Tuning a minibinder against a spider Helitron domain

The target is a Helitron helicase-like domain-containing protein from the spider Araneus ventricosus.

Target sequence: MAILRKLGKPDLFLTFICNPSWSEILNCMEGVQRPEDRPDIIIHVFNMKLKELLEDICKHGIFGTVLAYIYVIEFQKRGLPHAHILLTLDSESKKFVQKIILTSL

Starting minibinder, 73 residues: NRVVPNYDESGDLEENRKRTHREAEENPDVSIYANPIFDPDDSPEERAEKIAFVKGVAPILTAWLERQAAKAQ

Structure prediction before any mutation:
Amino acid sequence: MAILRKLGKPDLFLTFICNPSWSEILNCMEGVQRPEDRPDIIIHVFNMKLKELLEDICKHGIFGTVLAYIYVIEFQKRGLPHAHILLTLDSESKKFVQKIILTSL
Amino acid sequence: NRVVPNYDESGDLEENRKRTHREAEENPDVSIYANPIFDPDDSPEERAEKIAFVKGVAPILTAWLERQAAKAQ
Repeated sequence: MAILRKLGKPDLFLTFICNPSWSEILNCMEGVQRPEDRPDIIIHVFNMKLKELLEDICKHGIFGTVLAYIYVIEFQKRGLPHAHILLTLDSESKKFVQKIILTSL
Repeated sequence: NRVVPNYDESGDLEENRKRTHREAEENPDVSIYANPIFDPDDSPEERAEKIAFVKGVAPILTAWLERQAAKAQ
């Protein structure tokens, strides 16, 4: 049984939006099909990319150490998925990310 | 395939969600919006640190999007 840590106050709100023009989607179209004709392809590619994004954030630490996250997926009028992601990072990791912009000045 | 560090002085989650929805309809080339989360008790210094954090997040996510596009080649 996993011990659930109390979720800290989140630090970052990300919205990841499906792009119907991603080559992975367009390459699966047949004939005169458009992405809106194939919601099965749209959601499959979106879920693959969302998984990769979350793995890079949480496992590969592109922002440093993630203490907690939650996400939900919503669909817009045109059937395009969005993921809303809330993240809580380690305090040392937040300092590192902040320094990236300061050293670019 | 762009990243937008999207913040205003409110930092309210619901207002940021509504603005992001509107902006995404107007800017179909944006793949990721990044918003800070402000607390009513934040000092001006804490608010500035949160903004700097989101500004630092944007280039990291831009590089991620570029790697994704390169993998699709």

The site centers on an exposed target strand, Asp11 to Ile17, which pairs with a binder strand. The binder's first helix lies near the target's Glu74 and His84, and its second covers a hydrophobic patch around the target's Phe63 and Val97.

All structures and outcomes here come from a prediction model, not from experiments. Each mutant puts substitutions into the current lead, the best binder so far, and is compared with it.

1. What does Asn1Asp + Ala34Ile + Asn35Thr + Ala52Ser do? Predicted binding is about the same, so the starting design remains the lead. Ile34 rests against the target's Leu12 and Leu14, which alanine only grazed. Thr35 keeps the hydrogen bond to the target's Phe13, as expected of a bond between backbones.

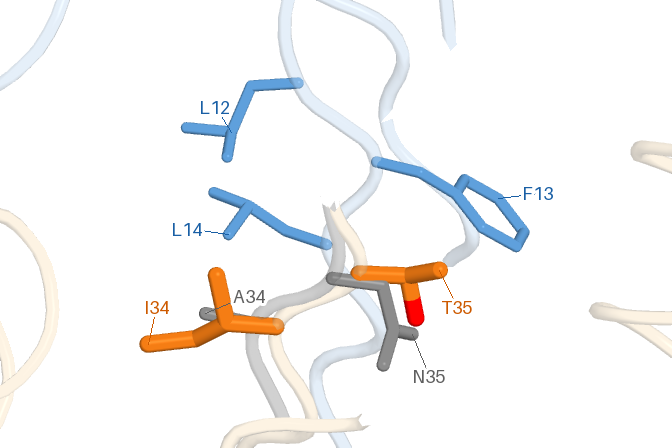
Asn35Thr and Ala34Ile beside target Leu12, Phe13 and Leu14, with old side chains gray, new ones orange and target residues blue. Each close-up shows one of several predicted models, with close polar atoms joined by dashes; the discussion ignores those that don't recur across predictions.

2. How does Ile32Tyr + Asn35Tyr + Asp39Lys + Trp64Val fare? It ranks worse. Trp64 lay against the target's Phe16, Glu52 and Leu53 and hydrogen-bonded to its Asp56, a span too large for valine. Lys39 also turns a salt bridge with target Lys9 into a meeting of like charges. Either could outweigh the extra packing from Tyr32.

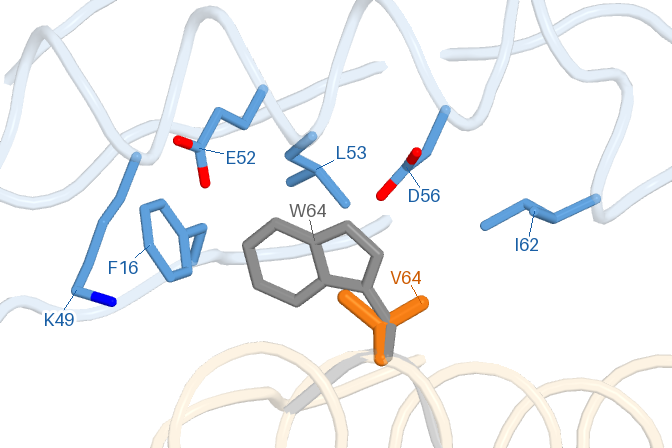
Trp64Val with target Phe16, Glu52, Leu53 and Asp56.

3. What about Arg17Lys + Ile37Val + Glu49Asp + Ile60Tyr? This mutant scores below the current lead. Lys17 and Val37 keep their predecessors' partners, which points suspicion elsewhere. Tyr60 reaches target Ile101 but gives up isoleucine's contacts with Ile62, Val97 and Ile100, and Asp49 loses a hydrogen bond to target Gln98.

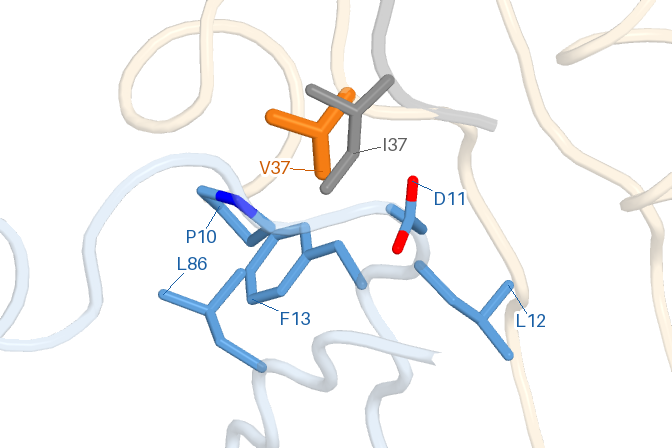
Ile37Val with target Pro10, Asp11, Leu12 and Phe13.

4. What happens with Ile32Ser + Ile37Asn? Predicted binding is weaker. Ser32 hardly reaches target Phe16, where isoleucine was seated. Asn37 trades packing along target Pro10 to Phe13 for a hydrogen bond to the Pro10 backbone, probably poor compensation for exposing hydrophobic surface.

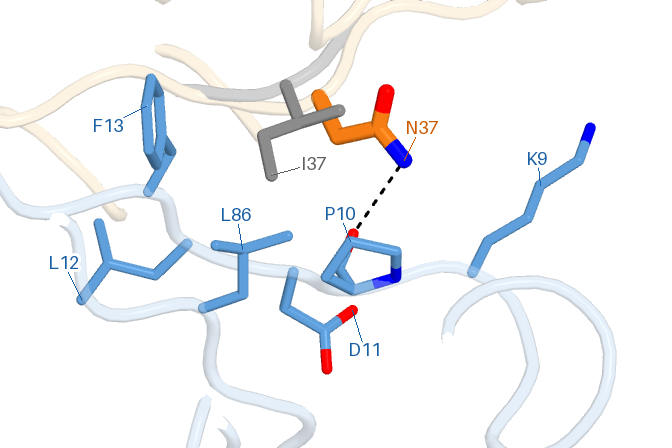
Ile37Asn with target Pro10 through Phe13.

5. Does Tyr33His + Lys55Phe change anything? It underperforms in silico. His33 preserves the backbone bond to target Thr15, but the smaller ring no longer covers target Ile17. Phe55 meets target Ile101 just as lysine did, so the lost ring contact is the likelier cause.

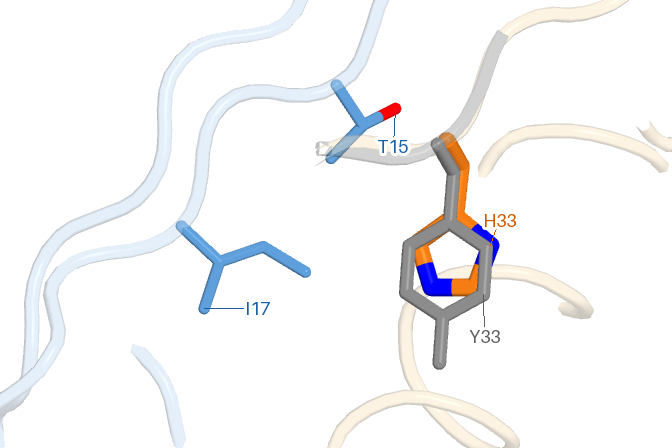
Tyr33His with target Thr15 and Ile17.

6. Where does Ser31Thr + Ala34Glu + Asp39Arg + Phe53Arg land? It is far less likely to bind, by the model, which cannot place it reliably. Judging from the lead's structure, Glu34 would bring charge near the target's Leu12 and Leu14, Arg39 would face its Lys9, and Arg53 would replace a ring nestled against its Leu89 and Val97. These effects cannot be separated here.

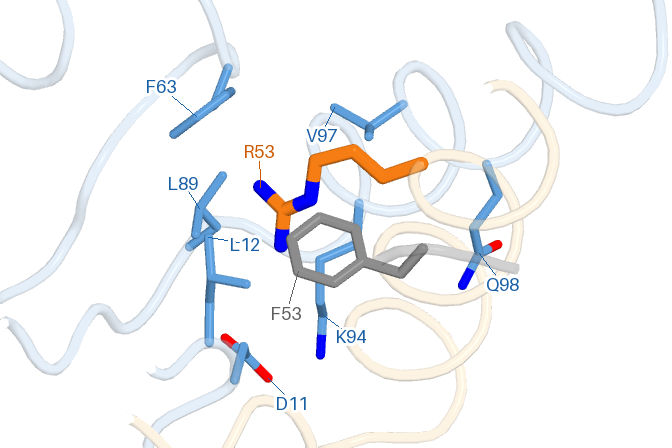
Phe53Arg laid onto the earlier design's pose, with target Leu12, Leu89 and Val97.

7. How about Leu13Phe + Pro36His + Pro59Ile + Trp64Pro? It ranks far worse. The first three substitutions each find new contacts, but Pro64 abandons all of tryptophan's and may distort the helix. The binder's Ile37 also pulls away from target Asp11, Leu12 and Phe13.

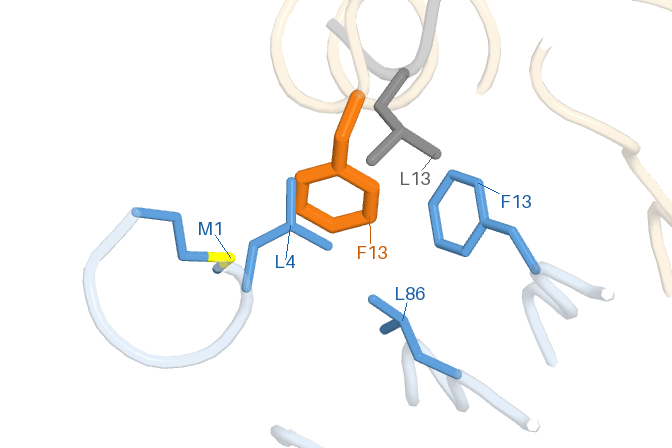
Leu13Phe with target Met1, Leu4, Phe13 and Leu86.

8. What comes of Tyr33Arg + Asn35Ser + Pro36Ile + Glu49Gln? The mutant scores below the current lead. The backbone bonds survive, but Arg33, like histidine before it, loses the packing on target Ile17. That recurrence suggests the tyrosine ring matters, although it is never changed alone.

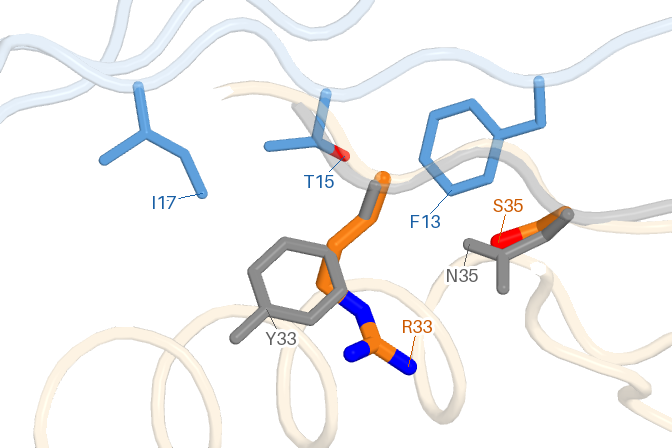
Tyr33Arg and Asn35Ser with target Phe13, Thr15 and Ile17.

9. And Asn1His + Arg17Met + Pro36Asn + Asp39Glu? Predicted binding hardly moves. Met17 gives up the salt bridge to target Glu74 while adding contact with Met1 and Leu4, and Glu39 lets go of target Lys9. Neither salt bridge looks essential, though the new packing may mask a cost.

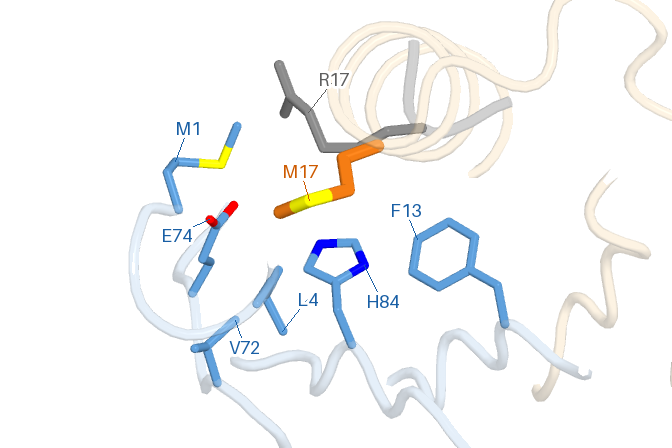
Arg17Met with target Met1, Leu4, Phe13, Glu74 and His84.

10. What does the model make of Ala34Leu + Asn35Leu + Phe53Arg + Gly56Val? It ranks level with the current lead. Arg53 sheds most of phenylalanine's packing but keeps target Leu89 and forms a salt bridge with Asp11, while Leu34 settles against target Leu14. Arginine can evidently be accommodated, so it is unlikely to explain mutant 6 by itself.

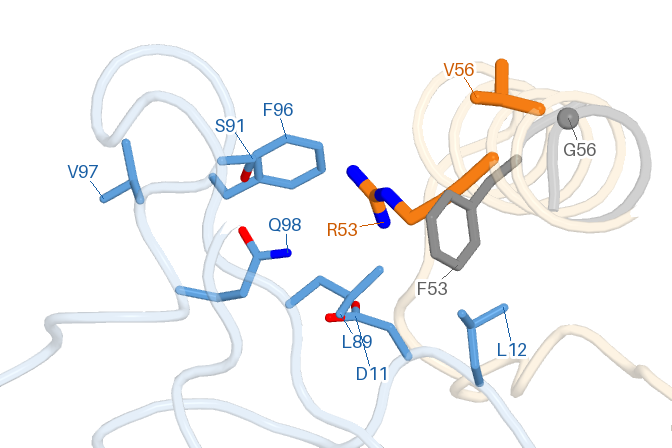
Phe53Arg and Gly56Val with target Asp11, Leu12, Leu89 and Val97.

11. Does His21Tyr + Asn35His + Pro36Val + Lys55Glu shift the ranking? It scores about the same. Tyr21 keeps histidine's contact with target Gln76 and reaches His82 and the Lys77 backbone, while His35 adds a hydrogen bond to target Thr15. The extra contacts bring no net predicted gain.

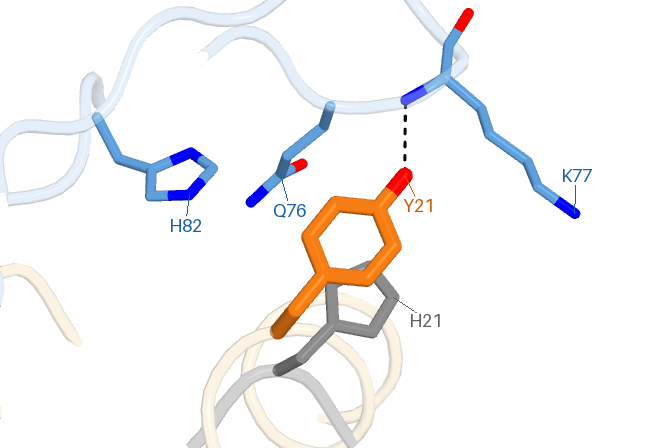
His21Tyr with target Gln76, Lys77 and His82.

12. What follows from Arg17Glu + Lys55Arg? By the model, it is about as likely to bind. Glu17 puts a like charge beside target Glu74, its former salt-bridge partner, but stays against Phe13 and hydrogen-bonds to His84. Packing may matter more than charge here. Arg55 only brushes target Ile101.

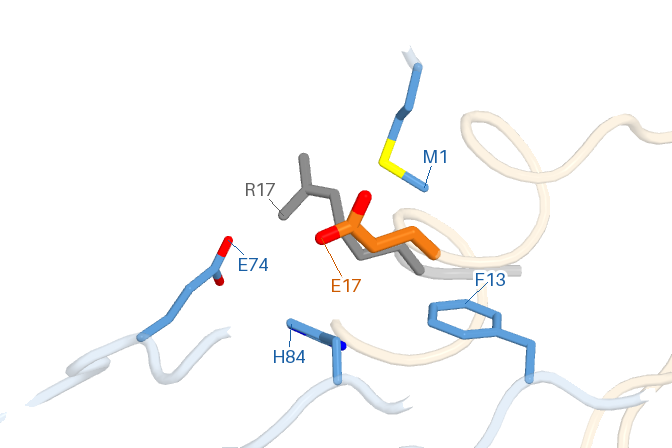
Arg17Glu with target Phe13, Glu74 and His84.

13. How does His21Asp + Lys55Glu compare? It is on par with the current lead in silico. Asp21 exchanges packing on target Gln76 for a hydrogen bond to His82, perhaps offset by the nearby negative charge of Glu74. Glu55 still leans on target Ile101.

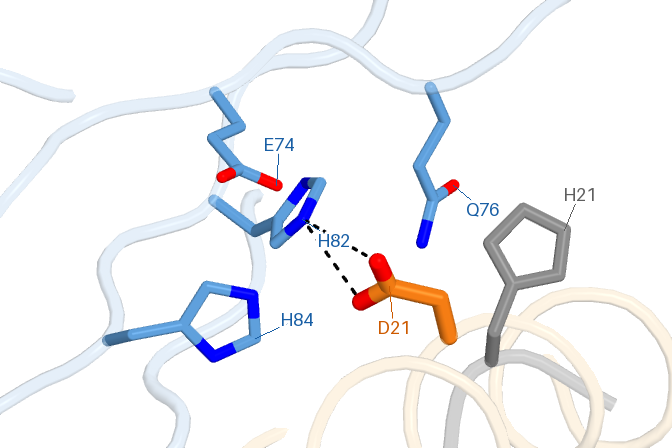
His21Asp with target Glu74, Gln76, His82 and His84.

14. What about Ser10Glu + Asn16Thr + His21Asp + Asn35His? Predicted binding is stronger, and this becomes the current lead. Asp21 now hydrogen-bonds to both His82 and His84 of the target. Thr16 and His35 keep their contacts with target Phe13, and Glu10 has no lasting partner. Asp21 and His35 each appeared earlier without a gain, so the credit belongs to the combination.

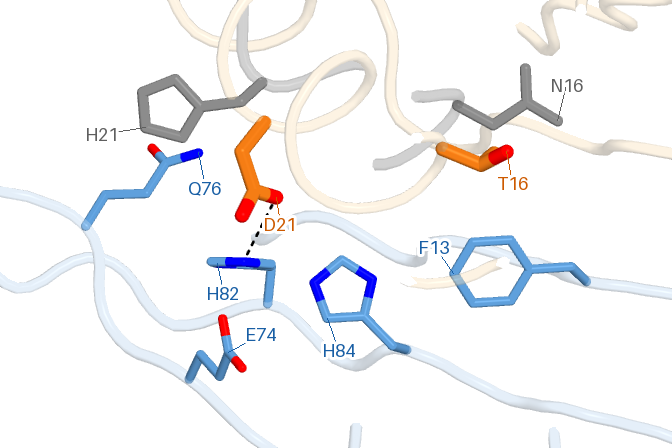
His21Asp and Asn16Thr with target Phe13, Glu74, His82 and His84.

15. What does Asp8Thr + Pro36Val do from there? It outperforms the current lead in silico and replaces it. Neither new side chain makes much contact, but the binder's Ile37 gains a backbone hydrogen bond to target Asp11. Removing proline may let the strand pair further. However, Val36 brought no such bond in mutant 11, so context or Thr8 may contribute.

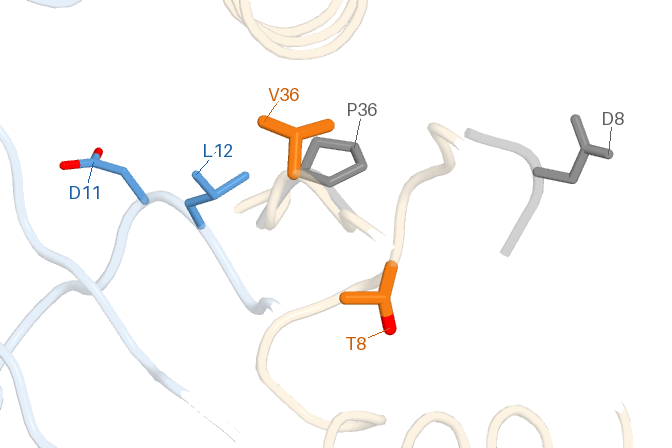
Pro36Val and Asp8Thr with target Asp11 and Leu12.

16. How does Asn1Thr + Arg17Asn + Lys55Leu + Val57Ile perform? The ranking is essentially unchanged. Asn17 swaps the salt bridge with target Glu74 for a hydrogen bond to His84, and Ile57 extends to target Val97. These may balance the loss of Ile37's new backbone bond and some of its packing.

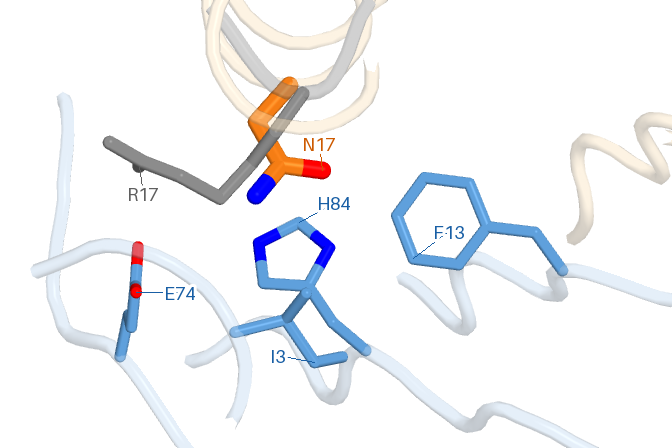
Arg17Asn with target Phe13, Glu74 and His84.

17. What happens with Ala34Asn + Ile37Leu? Predicted binding is much weaker. Leu37 keeps target Pro10 and Phe13 but loses Asp11 and Leu12, including the backbone bond. Mutant 16 tolerated a similar loss, so Asn34 is also suspect: it sets a polar amide against target Leu14, where isoleucine and leucine were accepted.

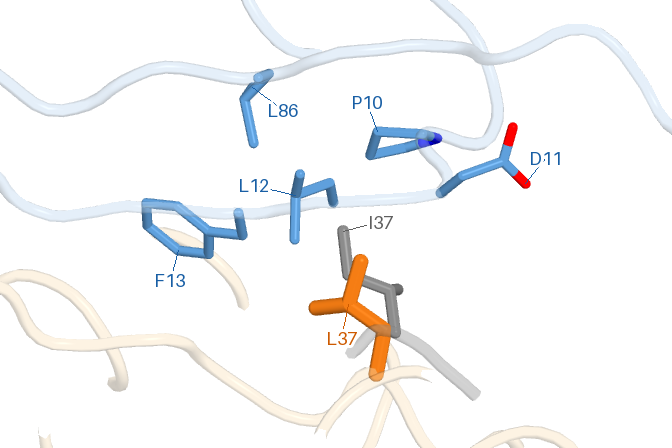
Ile37Leu with target Pro10 through Phe13.

18. And Asp21Leu + Gln68Tyr? It scores far below the current lead. Asp21, which in this lead hydrogen-bonds to target Gln76, gives way to a leucine that scarcely meets the polar patch. Tyr68 loses glutamine's hydrogen bonds to target Lys49 and Glu52. Losing polar anchors on both helices is a plausible cause.

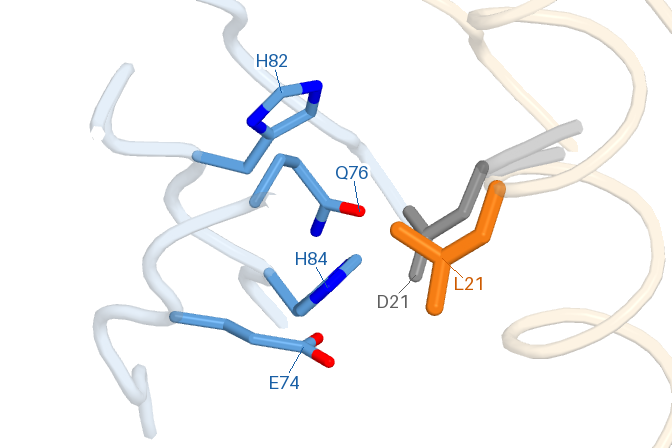
Asp21Leu with target Glu74, Gln76, His82 and His84.

The best design overall is mutant 15, which carries Asp8Thr + Ser10Glu + Asn16Thr + His21Asp + Asn35His + Pro36Val. It ranks far better than the start, with a confidently modelled interface.

Final sequence: NRVVPNYTEEGDLEETRKRTDREAEENPDVSIYAHVIFDPDDSPEERAEKIAFVKGVAPILTAWLERQAAKAQ

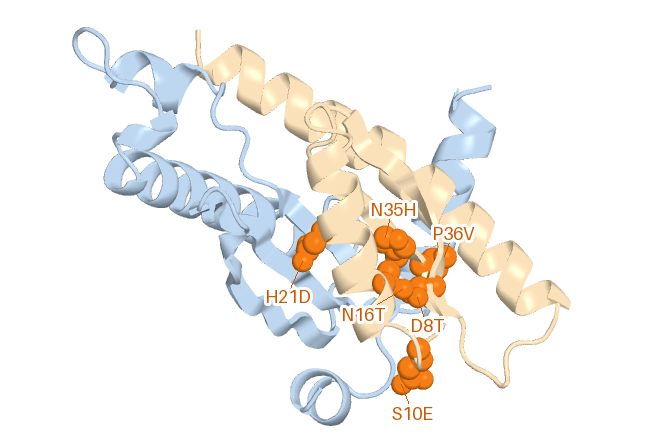
The final complex, with the target pale blue, the binder pale orange and side chains that differ from the start as orange spheres.

So what does this target want? Substitutions always came in groups, so these preferences are inferences. The predictions favor a binder strand paired along target Asp11 to Ile17, with Ile32 on the target's Phe16, Tyr33 over its Ile17 and Ile37 along its Pro10 to Phe13. Binder position 34 suits alanine or a larger aliphatic residue. His35 and Val36 work in the final combination.

On the binder's second helix, the predictions favor hydrophobic side chains at 57 and 60 against target Phe63, the broad ring of Trp64, and Gln68 bonding to target Lys49 and Glu52. Phe53 packs well, though arginine can substitute in some contexts. On the first helix, position 21 appears to suit a side chain able to hydrogen-bond, while 17 accepts varied chemistry against target Phe13 and His84.

The changes to avoid, by the model, are replacing Trp64, Tyr33 or Ile37, putting polar groups at 34, placing positive charge at 39 beside target Lys9, and removing the hydrogen bonds at 21 and 68 together.